# Reading side-chain swaps in a nanobody against glucose 1-dehydrogenase

The target, glucose 1-dehydrogenase from Sphingomonadales: MAGMLSDKVIIVTGAGSGIGEAAARYFADEGACIVAAGRTLASVERVTSDIIAQGGHAIACQADVAVSEDCCAMVARAIEAYGRLNGAFNNAGIDGPLMPAADYPEEAFDQVIATNLKGVWNSMRFQIPAMLEGGGGSIVNNASGLSEVGQFNMVAYCGAKAGVLGLTRGAALDYGARGIRVNALSPGVIETPMMTGQMEAHPELREMLLARHPIGRLGSPKEIARAAAWMLSDGSSFMLGANVALDGGYVAL

The starting nanobody: QVQLVETGGGLVQPGGSLRLSCTASGFIFSSYWMNWVRQAPGKGLEWLSGIFDALGLISYADSVKGRFTISRDNAKNTLYLQMNSLQPDDTAVYFCARERITIFGDDDDVEDYWGQGTQVTVSS

Predicted starting complex, target first:
Amino acid sequence: MAGMLSDKVIIVTGAGSGIGEAAARYFADEGACIVAAGRTLASVERVTSDIIAQGGHAIACQADVAVSEDCCAMVARAIEAYGRLNGAFNNAGIDGPLMPAADYPEEAFDQVIATNLKGVWNSMRFQIPAMLEGGGGSIVNNASGLSEVGQFNMVAYCGAKAGVLGLTRGAALDYGARGIRVNALSPGVIETPMMTGQMEAHPELREMLLARHPIGRLGSPKEIARAAAWMLSDGSSFMLGANVALDGGYVAL
Amino acid sequence: QVQLVETGGGLVQPGGSLRLSCTASGFIFSSYWMNWVRQAPGKGLEWLSGIFDALGLISYADSVKGRFTISRDNAKNTLYLQMNSLQPDDTAVYFCARERITIFGDDDDVEDYWGQGTQVTVSS
């Protein structure tokens, strides 16, 4: 059988590291044509160069999802390079500082909202018209276990990720009958290279994070990438407006 | 503008004690993992200790466990290193460094930042 995403043109935001990088690589391995977008051009160019070196199709796009013009340009680049847009993994996100709710700095709050919440809407608002022109598509918004449960000192992040579920449901209802599926994926804590480095430097951090995952480990970026790929594929054709927990039991507690 | 300013270095006899301070400005001090790192003459960087209040975590390198104590005062934006039982091998430039820990996101490109350092010399 051809790859799960064969001939699909997919935008990945936040593609320069972590989950987004793993997704871009995995989607290309599954036959997709990739637009890898991120704020740091060098990081997304590294990812796309590696995909191309392995026989895949990818282009790099420097973009900040908080900026409407950048989101418009991402879609334009997909159309220019590949002639269509079939899917998107809206993964760009930031944590923000850790501060109690009443002390949370307003500028930091605004930055988290602009990237993690508005950035998802900015991305979809230009992706959807292009997908309609191509006869449909699939959007996966990367939320979090914190879309459903809270975390001390992370009020902006929790608010934004809960709001992503609202955006997902609203867009799914507006365009489902017109062949666009919109769904959310909610990971737990994922052992990216950065997280691995942090836990090696701070073994007590590992113990604290593991305690939140009944499965007894953190997730891998590839586990998230595989789920996102299935949600972007025709194999999930009846999924509309869902929030899929992929979190090792994080929100079941 | 991010600033980390180390003070409290100097000359001390073997077996002596010093207390280093690092005053921070230009960022939200309490939301960072704060570290002490040193560089002895002609050697690489050696991480010594770190503290992160938001997670309640403190850690030490084996080379300094039991002799050095890290602490912080978030109201004063100040990091401390109490150094006891100093030996000539502890002679180095001591740096304060901030470290951003990312738990859920992975696109946050907040870079680490280092102070200019303070010289500690342990000599008889």

The site combined a target loop, G93 to P100, with helical residues including Y157, Q198, E204, L205 and M208. The nanobody's third binding loop, CDR3, hydrogen-bonded through its backbone to target D95 and set its F104 among target L146, M154, Y157 and V189. CDR1 and CDR2 covered the target's P97 to M99 and H202 to M208 stretches. Numbering runs sequentially along each chain and follows no antibody scheme.

All structures and binding outcomes here were computed, not measured. Each step applied several swaps to the running best and was compared with it.

## Step 1: S31R + E99R

S31R + E99R ranked far lower than the starting design. Binder S31 had rested against target P97, and binder E99 had hydrogen-bonded to target H202. The variant could not be placed reliably, so its contacts are unknown. Crowding by arginine or charge reversal beside the histidine may have contributed. The start remained the running best.

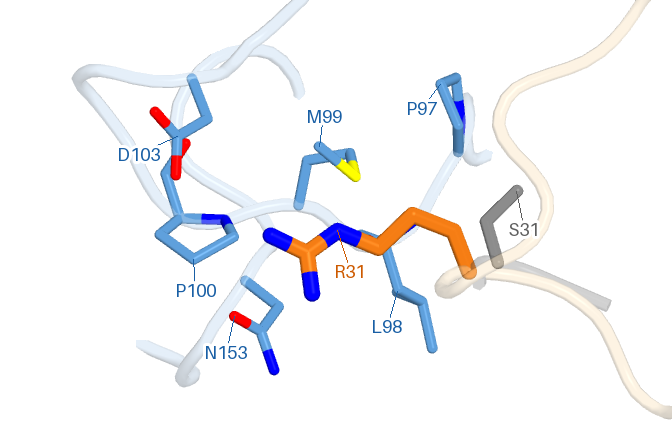
S31R laid onto the earlier design's pose near target P97, L98 and M99, with the old side chain gray, the new one orange and target residues blue. Throughout, dashed lines are the polar contacts of just the one model drawn; the text counts only contacts that most of the models share.

## Step 2: L57M + G105D

L57M + G105D was predicted to be tolerated, ranking about level with the running best, and was not kept. Binder M57 retained leucine's contacts with target E204 and L205 and added M208. Binder D105 kept glycine's backbone bond to target D95 while gaining contacts with target G93 and I94, a hydrogen bond to Y157 and a salt bridge to K161.

However, its negative charge sat close to target D95, and binder R100 and I103 each lost a contact. These costs may have offset the gains.

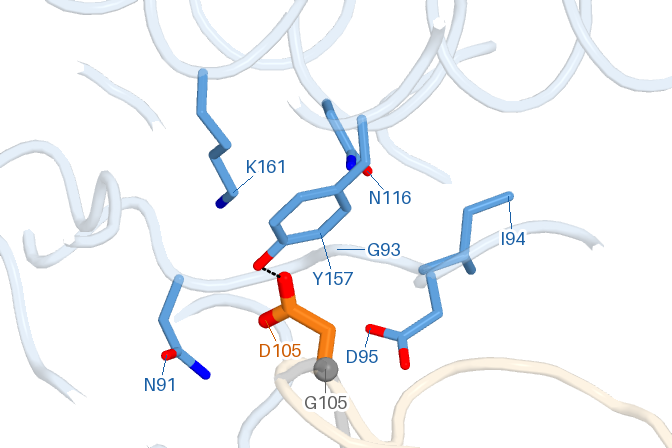
G105D beside target D95, Y157 and K161.

## Step 3: I58R + I101S + D106Q + D107T

Together, I58R + I101S + D106Q + D107T were predicted to destabilize the complex severely and were dropped. Binder I58 had been peripheral, but the other positions had seated CDR3: I101 against target Q198, D106 through hydrogen bonds to target S17 and I19, and D107 against target G14. No dependable bound arrangement emerged, so the loss cannot be traced to a particular contact.

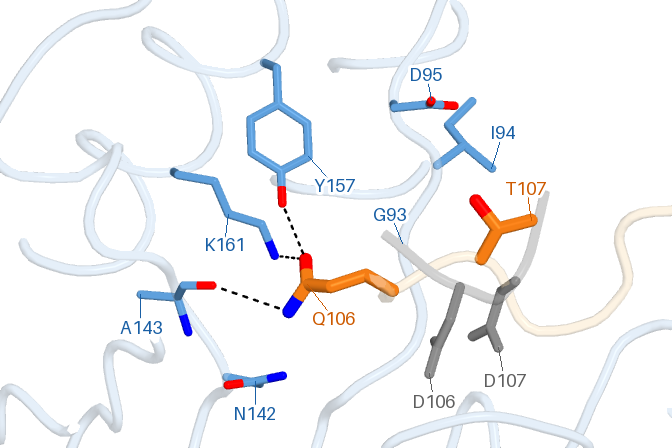
D106Q and D107T with target G93, D95, Y157 and K161.

## Step 4: S30M + R100H

S30M + R100H was predicted to improve binding and became the running best. Where binder S30 had only grazed target M99, the longer, nonpolar methionine lay against both M99 and P100. Binder H100 gave up arginine's hydrogen bond to the backbone of target G96 and just brushed target Q198.

Elsewhere, binder S31 gained a hydrogen bond to the backbone of target L98, and binder W33 and S59 engaged target E204. Covering a hydrophobic patch is a plausible source of the gain, though neither swap was tested alone.

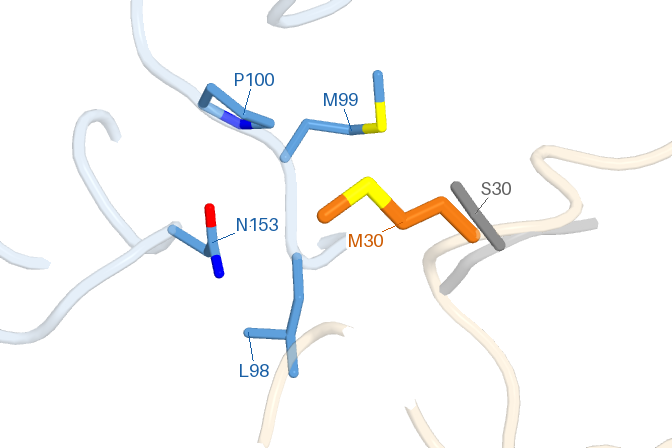
S30M next to target L98, M99 and P100.

## Step 5: S31M + F52W + S59T + D106E

The variant S31M + F52W + S59T + D106E ranked lower and was set aside. Binder M31 reached target M99 but lost serine's hydrogen bond to target L98, and binder T59 touched target E204 without bonding to it. Binder W52 met target L98 as phenylalanine had.

Binder E106 exchanged bonds with target S17 and G93 for contacts with D95, Y157 and K161, again bringing a negative charge near D95. Binder I28 and M30 also lost contacts. As in step 2, a new salt bridge did not guarantee a higher rank.

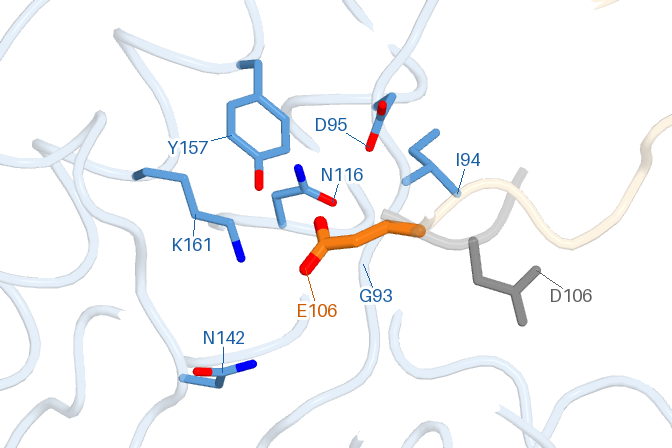
D106E among target I94, D95, Y157 and K161.

## Step 6: W33Q + F52L

W33Q + F52L was predicted to impair binding, leaving the running best unchanged. Binder W33 had spanned target H202, E204 and L205, whereas glutamine reached only H202. Binder L52 scarcely met target L98, which phenylalanine had leaned against. Both swaps removed an aromatic ring, suggesting that broad side chains suit this surface.

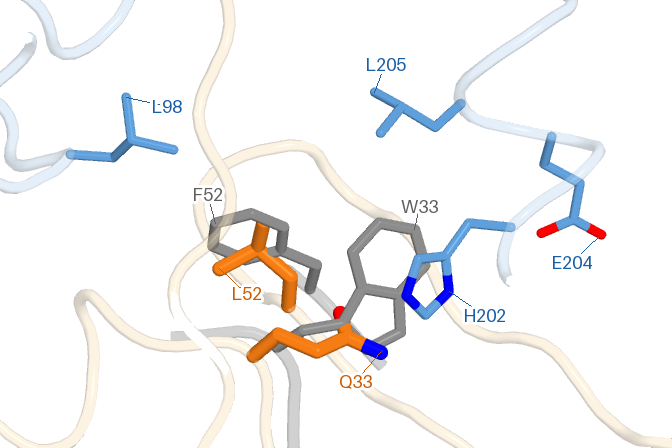
W33Q and F52L with target L98, H202, E204 and L205.

## Step 7: L57K + G105K

The pair L57K + G105K was predicted to be damaging and was not carried forward. Binder L57 had nestled against target E204, L205 and M208. Lysine only skimmed that helix, despite a charge complementary to E204, and binder W33 lost target L205.

Binder K105 kept the backbone bond to target D95, added hydrogen bonds to target N91 and touched G93, I94 and Y157. Lost packing on the helix, or the cost of burying a charge, may have outweighed these additions.

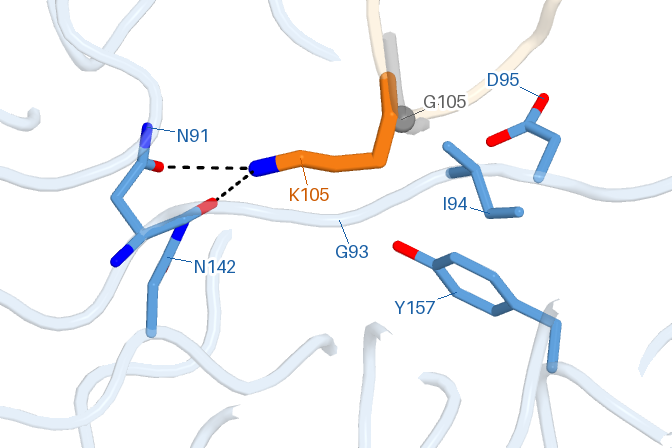
G105K near target N91, I94, D95 and Y157.

## Step 8: M30I + T102H

With M30I + T102H, the design ranked far lower, and both swaps were discarded. The branched binder I30 held target M99 but no longer reached P100. Binder H102 kept its backbone bond to target Q198 and added packing against M194 and Q198, while binder L57 lost target L205. These modest changes do not explain so large a drop.

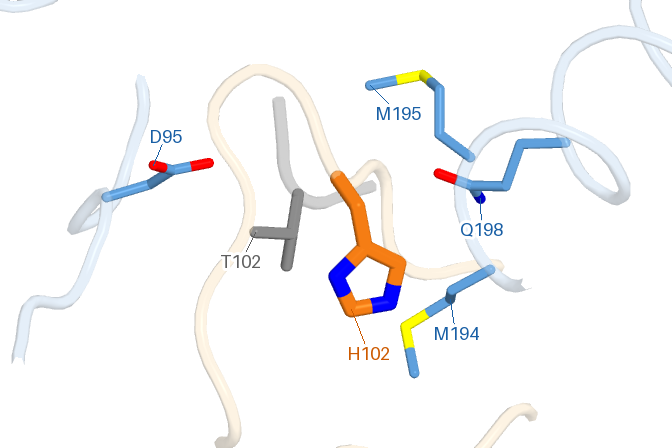
T102H alongside target M194, M195 and Q198.

## Step 9: I28L + G105T

I28L + G105T was predicted to stabilize the complex, giving a new running best. Binder L28 kept target P97 and P105 but lost M99. Binder T105 preserved the backbone bond to target D95, formed further hydrogen bonds to its backbone and side chain, and fitted against target G93 and I94. Neighbouring binder D106 gained bonds to target G18 and T192, although binder D108 lost a salt bridge to target R39.

Threonine is small and uncharged, with a hydroxyl that can donate a hydrogen bond. That may suit this spot better than aspartate or lysine, but each came with a different companion swap.

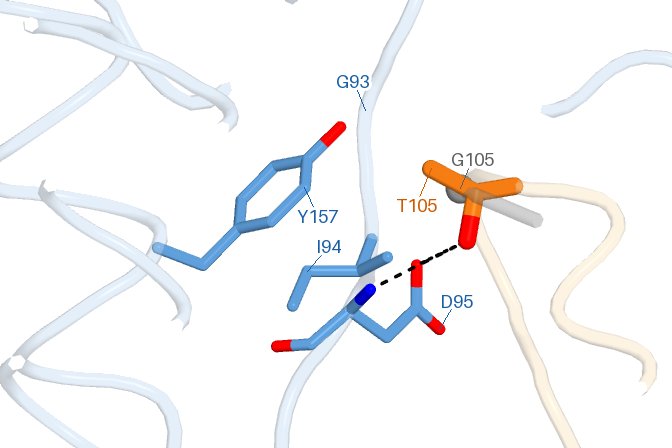
G105T with target G93, I94, D95 and Y157.

## Step 10: W33T + N35S + S59N + I103R

W33T + N35S + S59N + I103R was predicted to be highly damaging, so the running best stood. Binder W33, S59 and, marginally, N35 had contacted the region around target H202 and E204. Binder I103 had bonded through its backbone to target D95 and touched V189.

The variant had no trustworthy placement. Losing the large ring and putting arginine in largely nonpolar surroundings are both possible causes.

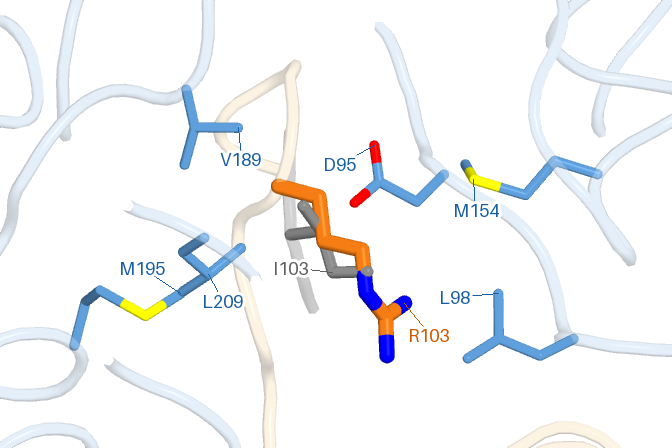
I103R amid target D95, M154, V189 and M195.

## Step 11: L57E + E99D + D108G + D109E

The combination L57E + E99D + D108G + D109E ranked lower and was rejected. Binder E57 lost target L205 and M208 and touched only the like-charged E204. Binder D99 preserved the bond to target H202, and binder position 108 stayed marginal. Binder E109 lost aspartate's salt bridge to target R39, and binder L55 slipped off target L98.

With steps 2 and 7, this suggests that binder position 57 prefers a nonpolar side chain to either charge.

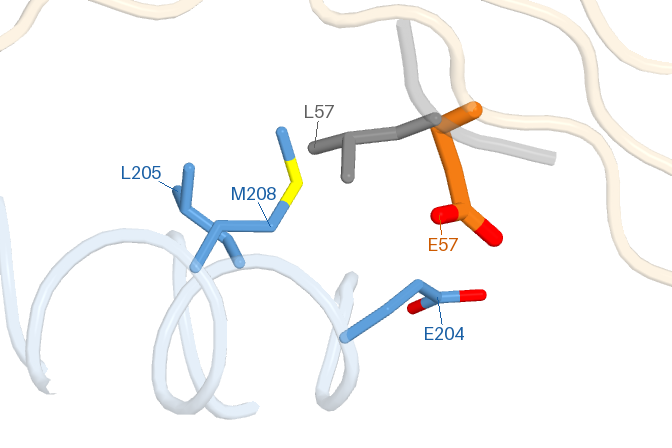
L57E facing target E204, L205 and M208.

## Step 12: W33Y + H100R + I103L + D112N

W33Y + H100R + I103L + D112N was predicted to be advantageous, and all four swaps entered the running best. Binder Y33 gave up target L205 but kept a ring against H202 and E204 and hydrogen-bonded to both. The restored binder R100 made only glancing contacts. Binder L103 kept the backbone bond to target D95 while losing V189, and binder position 112 had no consistent contact before or after.

Tyrosine's bonds offer the most visible explanation, though an unproven one. The gain came despite binder S59 losing its bond to target E204 and binder D109 its salt bridge to target R39.

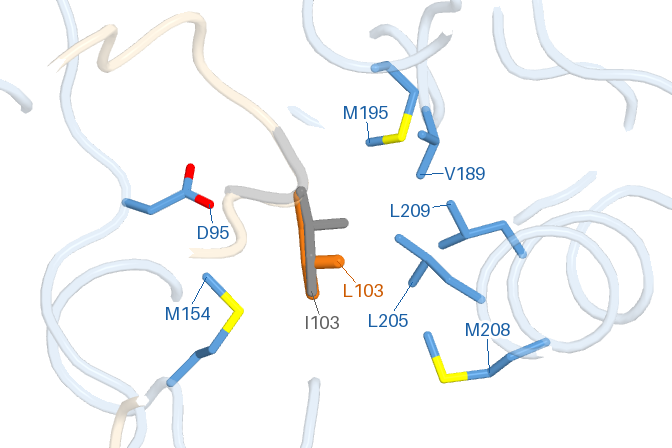
I103L among target D95, M154, V189 and M195.

## Step 13: R100G + L103M

R100G + L103M was predicted to destabilize the complex and was not retained. Binder G100 lost arginine's light contacts with target D95, G96 and P97, while binder M103 made the same backbone bond as leucine. The contacts explain little here, although glycine's flexibility may have made CDR3 harder to hold in shape.

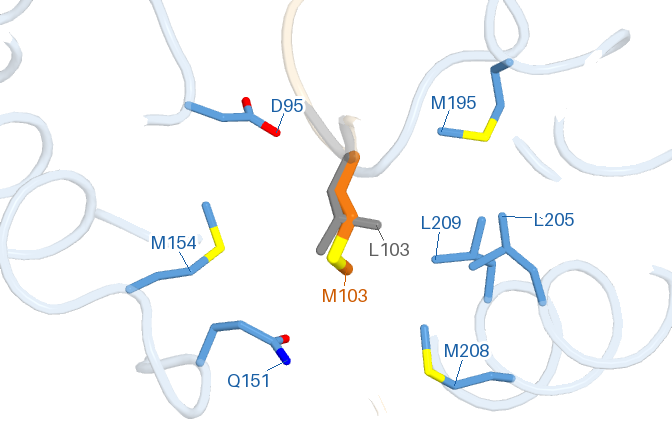
L103M with target D95, M154, M195 and L209.

## Step 14: Y33F + I101L

Y33F + I101L ranked lower, and the running best stayed in place. Lacking tyrosine's hydroxyl, binder F33 lost the hydrogen bonds to target H202 and E204 and touched only H202. Binder L101 kept target Q198 and added L205. The result fits a role for the hydroxyl, though the second swap may also have contributed.

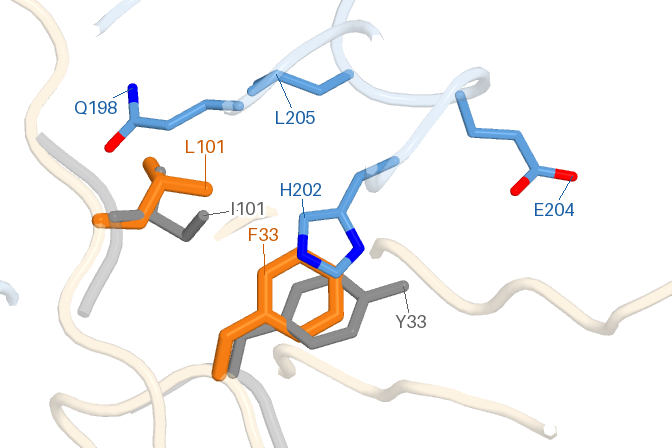
I101L and Y33F near target Q198, H202, E204 and L205.

## The final design

The best design overall came from step 12: QVQLVETGGGLVQPGGSLRLSCTASGFLFMSYYMNWVRQAPGKGLEWLSGIFDALGLISYADSVKGRFTISRDNAKNTLYLQMNSLQPDDTAVYFCARERITLFTDDDDVENYWGQGTQVTVSS

It ranked far higher than the start and carried I28L + S30M + W33Y + I103L + G105T + D112N, with position 100 back at arginine. Its interface was predicted with confidence.

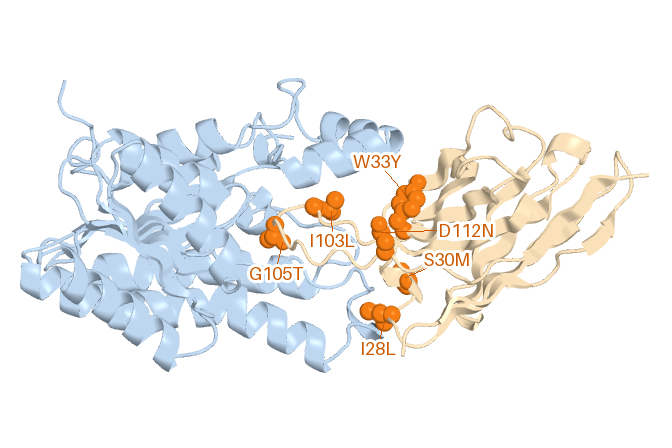
The whole final complex, with the target pale blue, the binder pale orange and side chains that differ from the start as orange spheres.

## What this target wants from a binder

Because swaps always came in groups, these preferences are inferences. The predictions favor a CDR3 whose backbone at 103 to 105 bonds to target D95, with a small, neutral hydrogen-bond donor such as threonine at 105. Around it, they favor an aliphatic residue at binder 103 and aspartate at 106, facing target G18 and T192. Binder F104 occupied a hydrophobic pocket but was never varied.

Near target H202 and E204, the predictions favor a hydroxyl-bearing ring at binder 33, an acid at 99 and a nonpolar side chain at 57. Along target P97 to P100, they favor hydrophobic residues at binder 28 and 30, serine at 31 and phenylalanine at 52.

They argue against charges at binder 57, arginine at 31, 99 or 103, glycine at 100, histidine at 102 and removing the rings at 33 and 52. Variants that placed an acid close to target D95 showed no predicted gain, even with a salt bridge to target K161.